# Side-chain changes in a minibinder against a HicB-like antitoxin

The site on this HicB-like antitoxin domain-containing protein posed a mixed chemical problem: a binder had to cover nonpolar side chains and exposed glycine backbone while accommodating the acidic groups around them. All structures and binding outcomes described here were computed, and none was tested experimentally.

Target sequence: MKLAYPAIITYCEEDNSYSIEFPDLQGCVSGGFSLIEAIEMGIDAASGWILTEIEEGNAVPKASEPTKIKLPDNKSFINMLILDMDSYSEKYSSKCVRKNITLPKWVNTLAEKNNVNFSQLLQNTIVEKYVGVM

Starting 90-residue minibinder: DRELLKILWDALRNNDDAEGAEAAATHSIRVLREAVKDDPALQAMLADVEADFEKVQAAGPTALKAKRILYKLVGVGLETIKVRRAKRRQ

Computed backbone of the complex, before any changes:
């Protein structure tokens, strides 16, 4: 499952650094000494922020429209960042809960023919139906 | 200012488990206490994060919860730098 949130990136000439913050994710900030580093650290921060909220049973915020965000100064710009929650959550596989499921034989045959990852499909479907409507 | 940012971002980059992130948060708080010692508003911001950290420690930190404390400490650091820049321009 992938989520997208606008990020405000600000360049600071005095430190030759970039800060990154997410207007929809309260307190989610990071940065780096290059644009690429700030983006990578921002994706990690936002992904962790979202995963923590989901694990606590909290709603995931709706992403703001990037065209409606007011920038704090002329050295700031907006970047829509894609969070790969499946890849990020694999870092925390030790927190997984095992479930046993039973499928009709013909359904299982169909899934195997299409190389379905049952865990991934189930996870994506649950998140799509119950997180994304918030 | 660059050295403060490096300490905080290195803490985030290098500590993906609960023990490492907790130790990094303790170190970052010590560094930030010195950085904010002359500004009561920044001291209050840091105190709020310290209170949250104590709750995380008491509950048994997970890697995620400990890293979230580190992100909040980065927020205090960035605000500290913003205040320092404003003072230099006066």
């Amino acid at each position: 499952m992938k989520l997208a949130y606008p990020a405000i990136i600000t360049y600071c000439e005095e430190d030759n650094s970039y800060s990154i913050e997410f207007p929809d994710l309260q307190g989610c900030v990071s940065g780096g000494f290059s644009l690429i580093e700030a983006i990578e650290m921002g994706i990690d921060a936002a992904s962790g922020w979202i995963l923590t909220e989901i694990e606590e049973g909290n709603a995931v915020p709706k992403a703001s429209e990037p065209t409606k965000i007011k920038l704090p100064d002329n050295k700031s710009f907006i970047n829509m960042l894609i969070l790969d929650m499946d890849s990020y959550s694999e870092k925390y596989s030790s927190k997984c809960v095992r479930k046993n499921i039973t499928l009709p034989k013909w359904v299982n045959t169909l899934a195997e023919k299409n190389n379905v990852n049952f865990s991934q499909l189930l996870q994506n479907t649950i998140v799509e139906k119950y997180v994304g409507v918030m | 200012d660059r050295e403060l940012l490096k300490i905080l971002w290195d803490a985030l980059r290098n500590n993906d488990d609960a023990e490492g992130a907790e130790a990094a948060a303790t170190h970052s708080i010590r560094v930030l206490r010195e950085a904010v010692k002359d500004d009561p508003a920044l001291q209050a911001m840091l105190a709020d994060v310290e209170a949250d950290f104590e709750k995380v420690q008491a509950a048994g930190p997970t890697a995620l919860k400990a890293k979230r404390i580190l992100y909040k400490l980065v927020g205090v650091g960035l605000e500290t730098i913003k205040v320092r820049r404003a003072k230099r321009r006066q």

The binder met the target mainly through helices 1 and 4. Each step changed binder residues in the best design so far and was compared with that design.

## Step 1: Arg85→Asn and Arg89→Lys

The Arg85→Asn, Arg89→Lys variant behaved in prediction as a binder equivalent to the start, which was retained. On helix 4, Asn85 replaced salt bridges to target Glu14 and Asp15 with a hydrogen bond to Asp15. Previously unengaged, position 89 now paired with Glu14, possibly compensating.

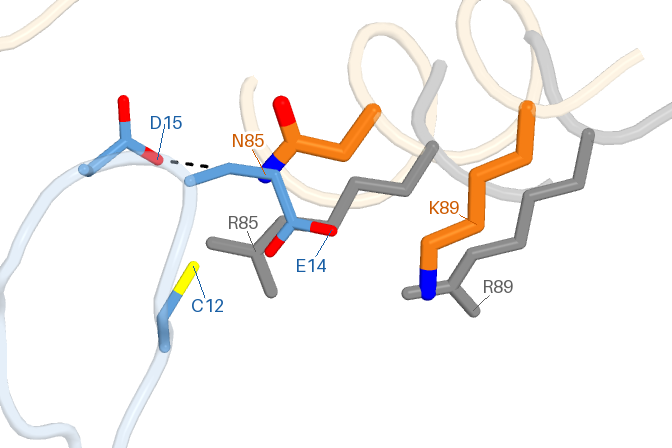
Arg85→Asn and Arg89→Lys (old side chains gray, new orange) with target Cys12, Glu14 and Asp15 (blue). Only one of the repeated predictions is pictured each time, with dashes for its possible hydrogen bonds; the text follows the consensus of the predictions, so the two can differ.

## Step 2: Trp9→His and Tyr71→Arg

By the model's reckoning, Trp9→His with Tyr71→Arg bound about as well as the start, and neither was kept. On helix 1, Trp9 had covered target Ser17 and Gly31 through Phe33; histidine instead hydrogen-bonded to Glu37 and the Gly31 backbone. On helix 4, Arg71 lacked tyrosine's hydrogen bonds to target Asp44 and Ala45, and binder Lys67 lost its Asp44 salt bridge. A new bridge from binder Arg68 to target Glu56 may have offset these losses.

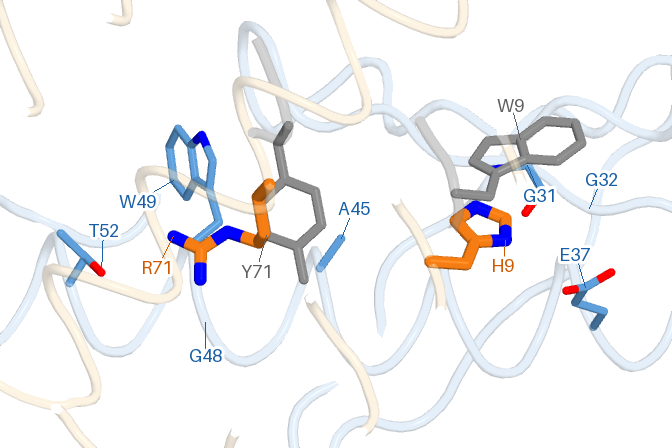
Trp9→His and Tyr71→Arg with target Gly31, Glu37, Ala45 and Trp49.

## Step 3: Arg2→Leu and Leu64→Trp

Between the start and the Arg2→Leu, Leu64→Trp variant, neither was the better predicted binder, so the start remained. On helix 1, Leu2 still touched target Phe33 but lost a hydrogen bond to the Asp15 backbone. On helix 4, Leu64 had rested against target Gly48 and Leu51; tryptophan spread across Leu51, Thr52, Glu55 and Tyr92, without net benefit for the pair.

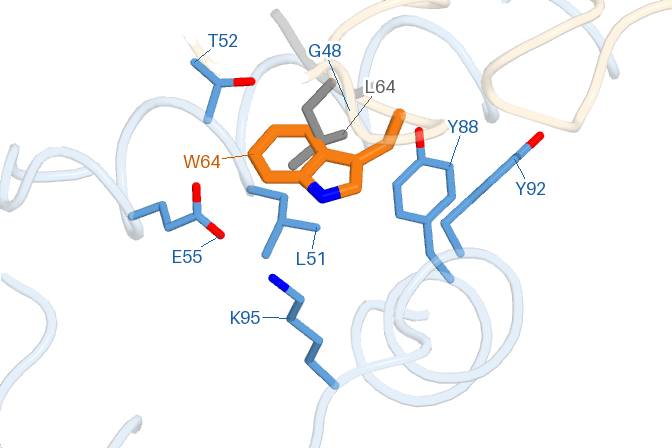
Leu64→Trp with target Gly48, Leu51, Thr52, Glu55 and Tyr92.

## Step 4: Arg2→Ala and Leu78→Arg

Arg2→Ala with Leu78→Arg gave equivalent modelled binding and was set aside. Ala2 only grazed target Asp15 and Phe33. On helix 4, Arg78 kept leucine's contact with target Val29 and added a salt bridge to Glu21. The effects may have cancelled, or both may have been small.

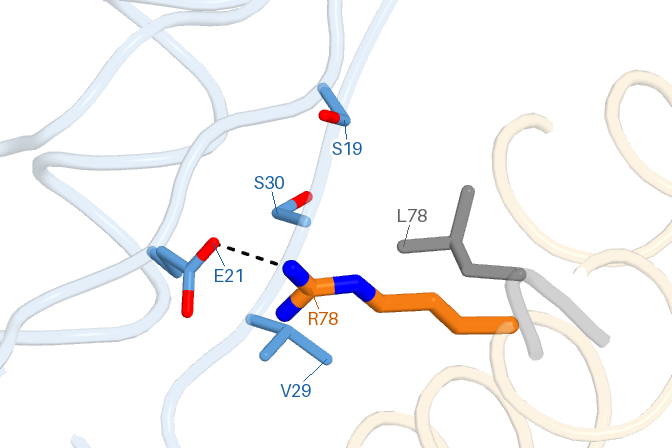
Leu78→Arg with target Ser19, Glu21, Val29 and Ser30.

## Step 5: Leu64→Tyr and Arg88→Glu

The Leu64→Tyr, Arg88→Glu variant was computed to bind about as well as the start and was not adopted. Tyr64 reached target Tyr88 and Tyr92 and hydrogen-bonded to Glu55. Near the end of helix 4, charge reversal at binder position 88 removed a salt bridge to target Glu14.

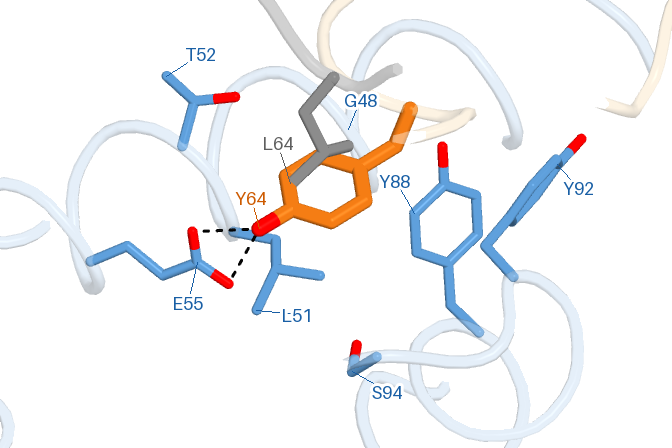
Leu64→Tyr with target Leu51, Glu55, Tyr88 and Tyr92.

## Step 6: Leu12→Val

Of the start and the Leu12→Val variant, the variant was by far the better predicted binder and became the best design so far. Both side chains touched target Met41 from helix 1. Elsewhere, binder Tyr71 gained contact with target Ser30 and a hydrogen bond to the Met41 backbone, while binder Ala63 reached target Tyr92. The shorter valine plausibly let the surrounding interface settle closer.

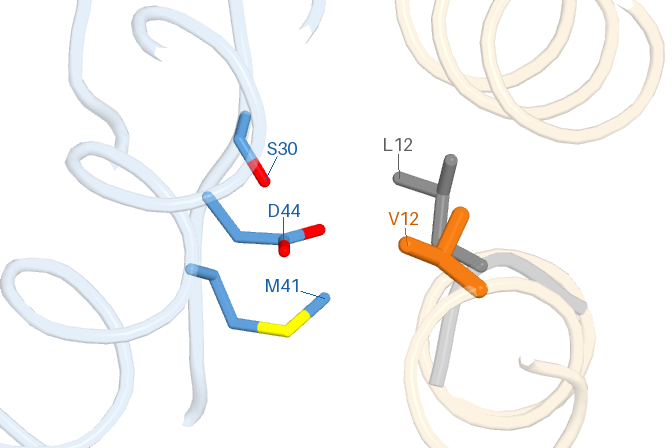
Leu12→Val with target Ser30, Met41 and Asp44.

## Step 7: Lys6→Phe and Leu64→Glu

The Lys6→Phe, Leu64→Glu variant behaved as a compromised binder in the model and was dropped. Position 6, on helix 1, still touched target Phe33. Glu64 left target Gly48 and placed a carboxylate near Glu55, and binder Asp16 lost its hydrogen bond to target Tyr92. Charge repulsion was a likely contributor, although neither change was tested alone.

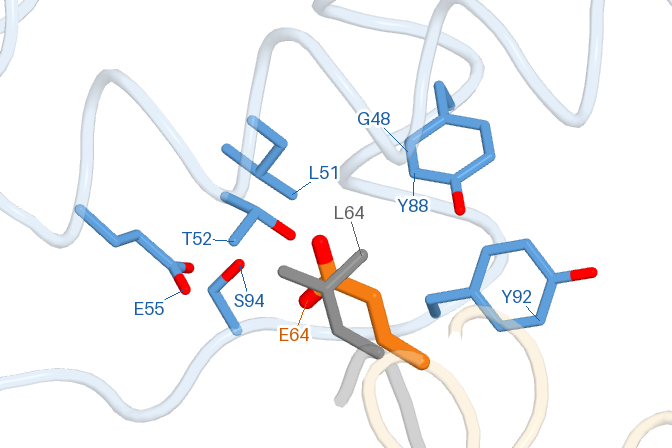
Leu64→Glu with target Gly48, Leu51, Glu55 and Tyr92.

## Step 8: Trp9→Phe and Lys67→Arg

By the model's reckoning, Trp9→Phe with Lys67→Arg made a stronger binder, and both were carried forward. Phe9 gave up target Ser17 but still covered Gly31, Gly32, Phe33 and Met41; glycines leave backbone accessible to a flat ring. On helix 4, Arg67 preserved lysine's salt bridge to target Asp44 and hydrogen bond to Tyr92. Such similar contacts did not explain the gain or assign it to either change.

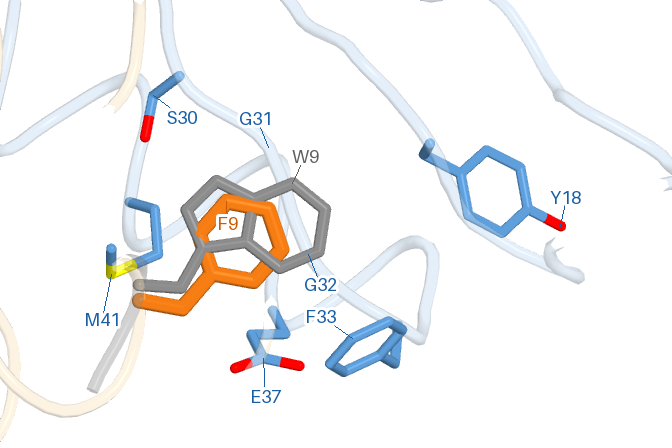
Trp9→Phe with target Gly31, Gly32, Phe33 and Met41.

## Step 9: Lys6→Leu and Tyr71→Trp

Against the Lys6→Leu, Tyr71→Trp variant, the best design so far remained the better predicted binder. Leu6 maintained contact with target Phe33. Trp71 lay against target Met41, Asp44 and Ala45 but lost tyrosine's hydrogen bonds and its Ser30 contact. The bulky, rigid ring may have fitted poorly, though Leu6 could also have contributed.

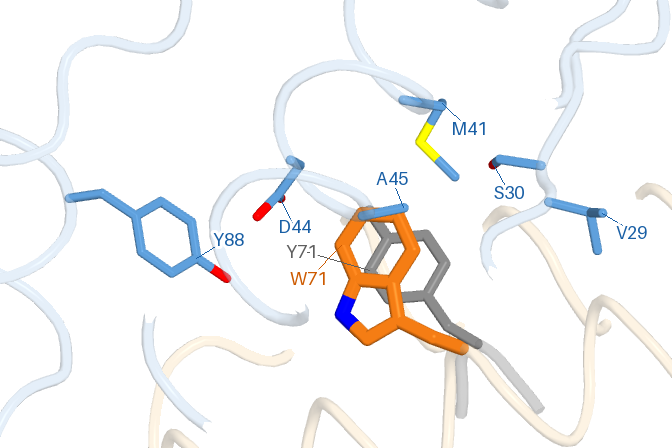
Tyr71→Trp with target Ser30, Met41, Asp44 and Ala45.

## Step 10: Arg85→Ala

The Arg85→Ala variant was modelled as an equivalent binder and was not kept. Alanine gave up contact with target Cys12 and the salt bridge to Asp15. This peripheral ion pair apparently contributed little, perhaps because water competed for both charges.

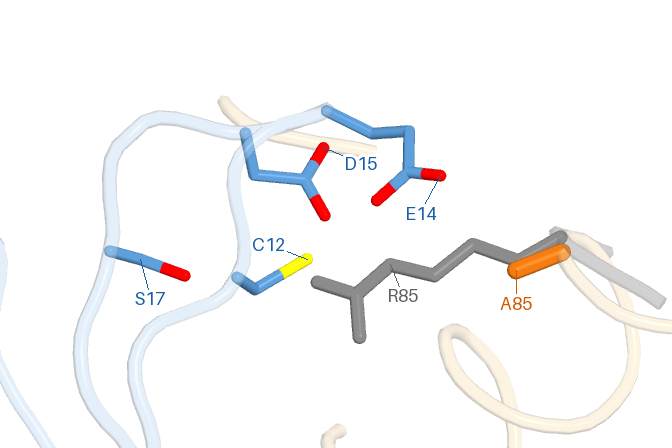
Arg85→Ala with target Cys12, Glu14, Asp15 and Ser17.

## Step 11: Tyr71→His and Val74→Ile

The Tyr71→His, Val74→Ile variant was computed to bind more strongly and became the best design so far. His71 kept a hydrogen bond to target Asp44 and exchanged the one to the Met41 backbone for one to Ser30. Its compact ring, able to donate and accept hydrogen bonds, seemed suited to these polar partners. One turn along, Ile74 touched Ser30 as valine had, and the effect of its added bulk could not be separated from that of histidine.

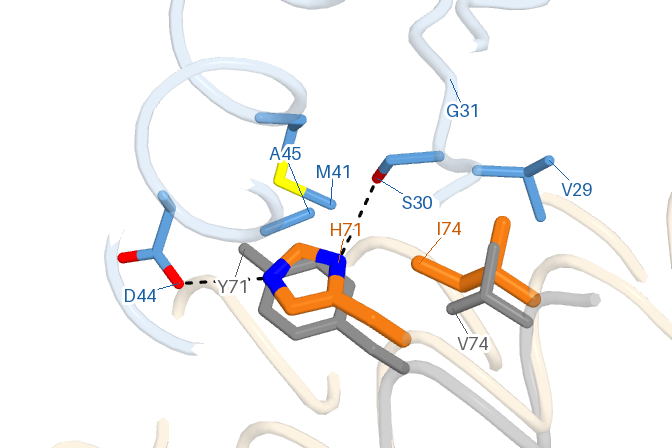
Tyr71→His and Val74→Ile with target Ser30, Met41, Asp44 and Ala45.

## Step 12: Arg13→Lys and Arg30→Ala

Predicted binding favored neither the Arg13→Lys, Arg30→Ala variant nor the best design so far, which stood. On helix 1, Lys13 conserved the salt bridge to target Glu37 and also touched Met41. Binder position 30, on helix 2, made no lasting target contact in either form.

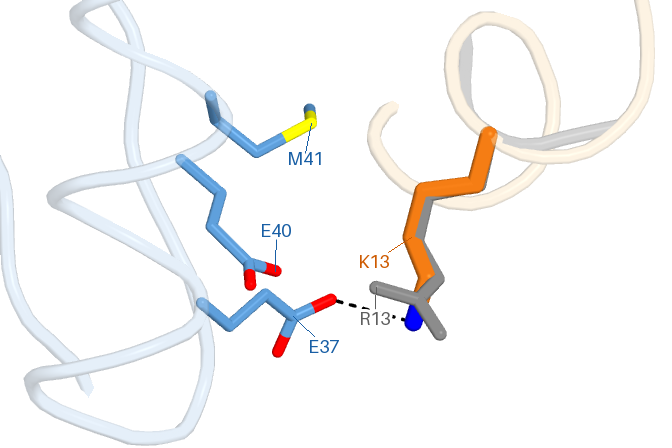
Arg13→Lys with target Glu37, Glu40 and Met41.

## Step 13: Arg89→Gly

The Arg89→Gly variant behaved as an equivalent binder in prediction and was set aside. Binder Arg89 had by now formed a salt bridge to target Glu14. Glycine removed it, suggesting that this contact near the chain end was dispensable.

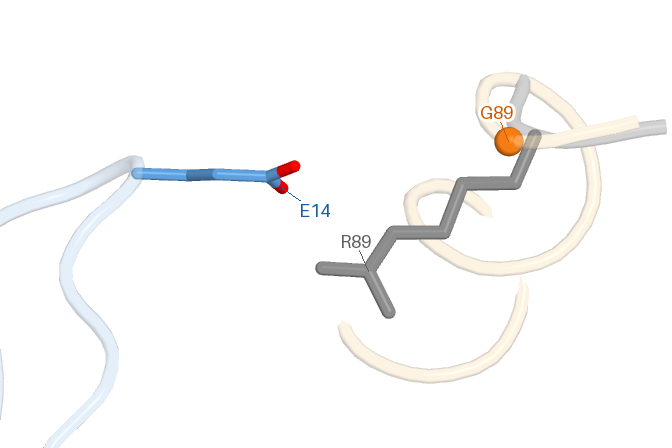
Arg89→Gly with target Glu14.

## Step 14: Leu64→Tyr and His71→Trp

By the model's reckoning, Leu64→Tyr with His71→Trp made a far weaker binder, which was discarded. Tyr64 added hydrogen bonds to target Glu55 and the Tyr92 backbone. Trp71 lost those to target Ser30 and Asp44 and touched only Ala45. Because Tyr64 had been tolerated in step 5 and Trp71 had accompanied the decline in step 9, tryptophan was the likelier cause, though it was never isolated.

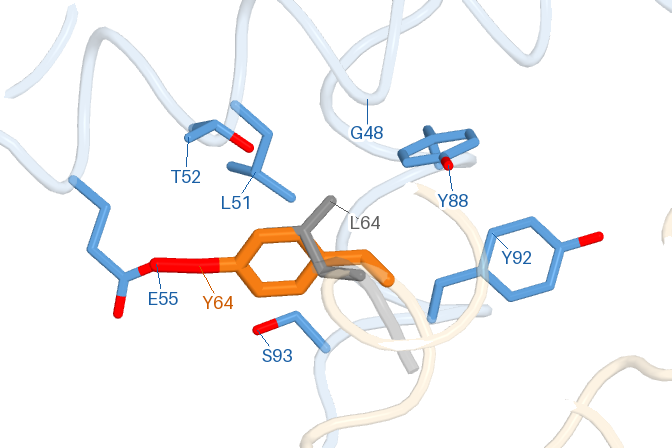
Leu64→Tyr with target Leu51, Glu55, Tyr88, Tyr92 and Ser93.

## Step 15: Arg2→Tyr

Neither the Arg2→Tyr variant nor the best design so far was the better predicted binder, and arginine stayed. Tyrosine still lay against target Phe33 but lost hydrogen bonds to the backbone of Asp15 and Asn16, which therefore appeared inessential.

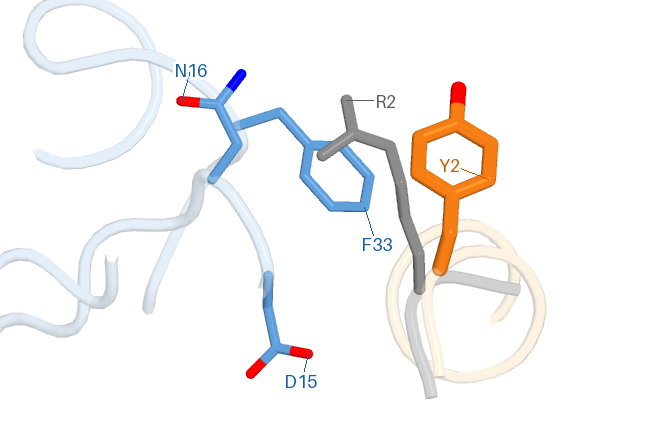
Arg2→Tyr with target Asp15, Asn16 and Phe33.

## Step 16: Arg67→Trp

The Arg67→Trp variant was modelled as a severely compromised binder and was dropped. Tryptophan still touched target Tyr92 but lost the hydrogen bond to it and the salt bridge to Asp44. Binder Asp16, in a loop, also lost its bonds to target Lys91 and Tyr92. Since the Asp44 bridge had disappeared without net cost in step 2, the damage probably involved wider disruption of this polar network by the large ring.

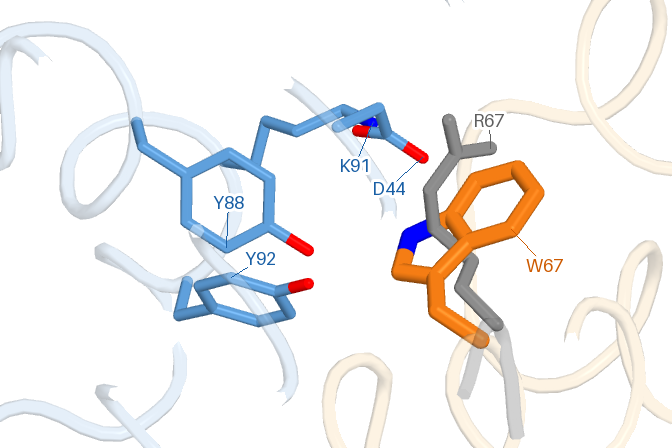
Arg67→Trp with target Asp44, Tyr88, Lys91 and Tyr92.

## Step 17: Arg13→Ala and Arg88→Lys

The Arg13→Ala, Arg88→Lys variant was computed to bind about as well as the best design so far and was not adopted. The arginines' respective salt bridges to target Glu37 and Glu14 both disappeared, suggesting that neither was essential.

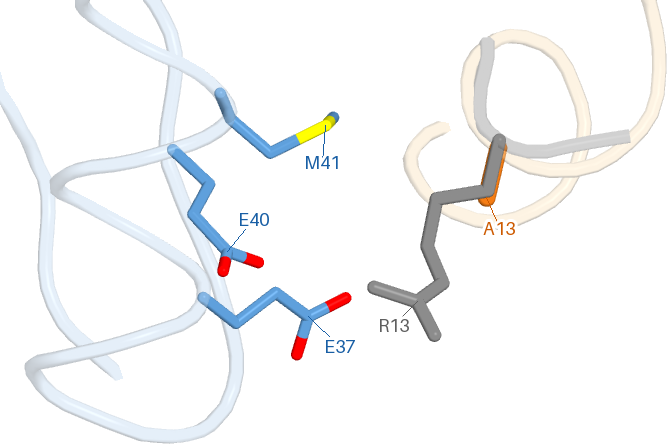
Arg13→Ala with target Glu37, Glu40 and Met41.

## The overall best design

The step 11 design ranked highest, with a confidently modelled interface and far better predicted binding than the start. It carried Trp9→Phe, Leu12→Val, Lys67→Arg, Tyr71→His and Val74→Ile.

Final sequence: DRELLKILFDAVRNNDDAEGAEAAATHSIRVLREAVKDDPALQAMLADVEADFEKVQAAGPTALKARRILHKLIGVGLETIKVRRAKRRQ

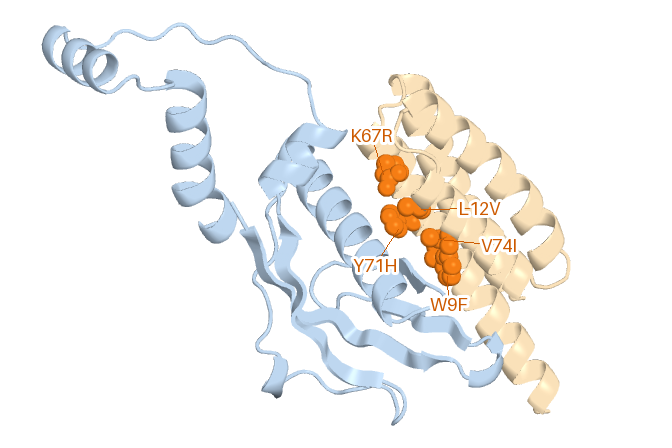
The final complex, with the target pale blue, the binder pale orange and side chains differing from the start as orange spheres.

## What this target wants from a binder

The predictions favored modestly sized side chains around target Ser30, Met41 and Asp44. Valine at binder position 12 had the clearest support. Phenylalanine at 9 over the target's glycines, a hydrogen-bonding histidine at 71 and isoleucine at 74 were favored only within paired changes. At binder position 67, the predictions favored a long, positively charged donor that reached target Asp44 and Tyr92.

They argued against tryptophan at binder position 67 and, less directly, against tryptophan at 71 or an acid at 64, where leucine sufficed. Binder position 2 tolerated varied side chains, and salt bridges from 13, 85, 88 and 89 could each be lost with little predicted effect. Overall, the predictions favored a close fit at the center over additional contacts at the rim.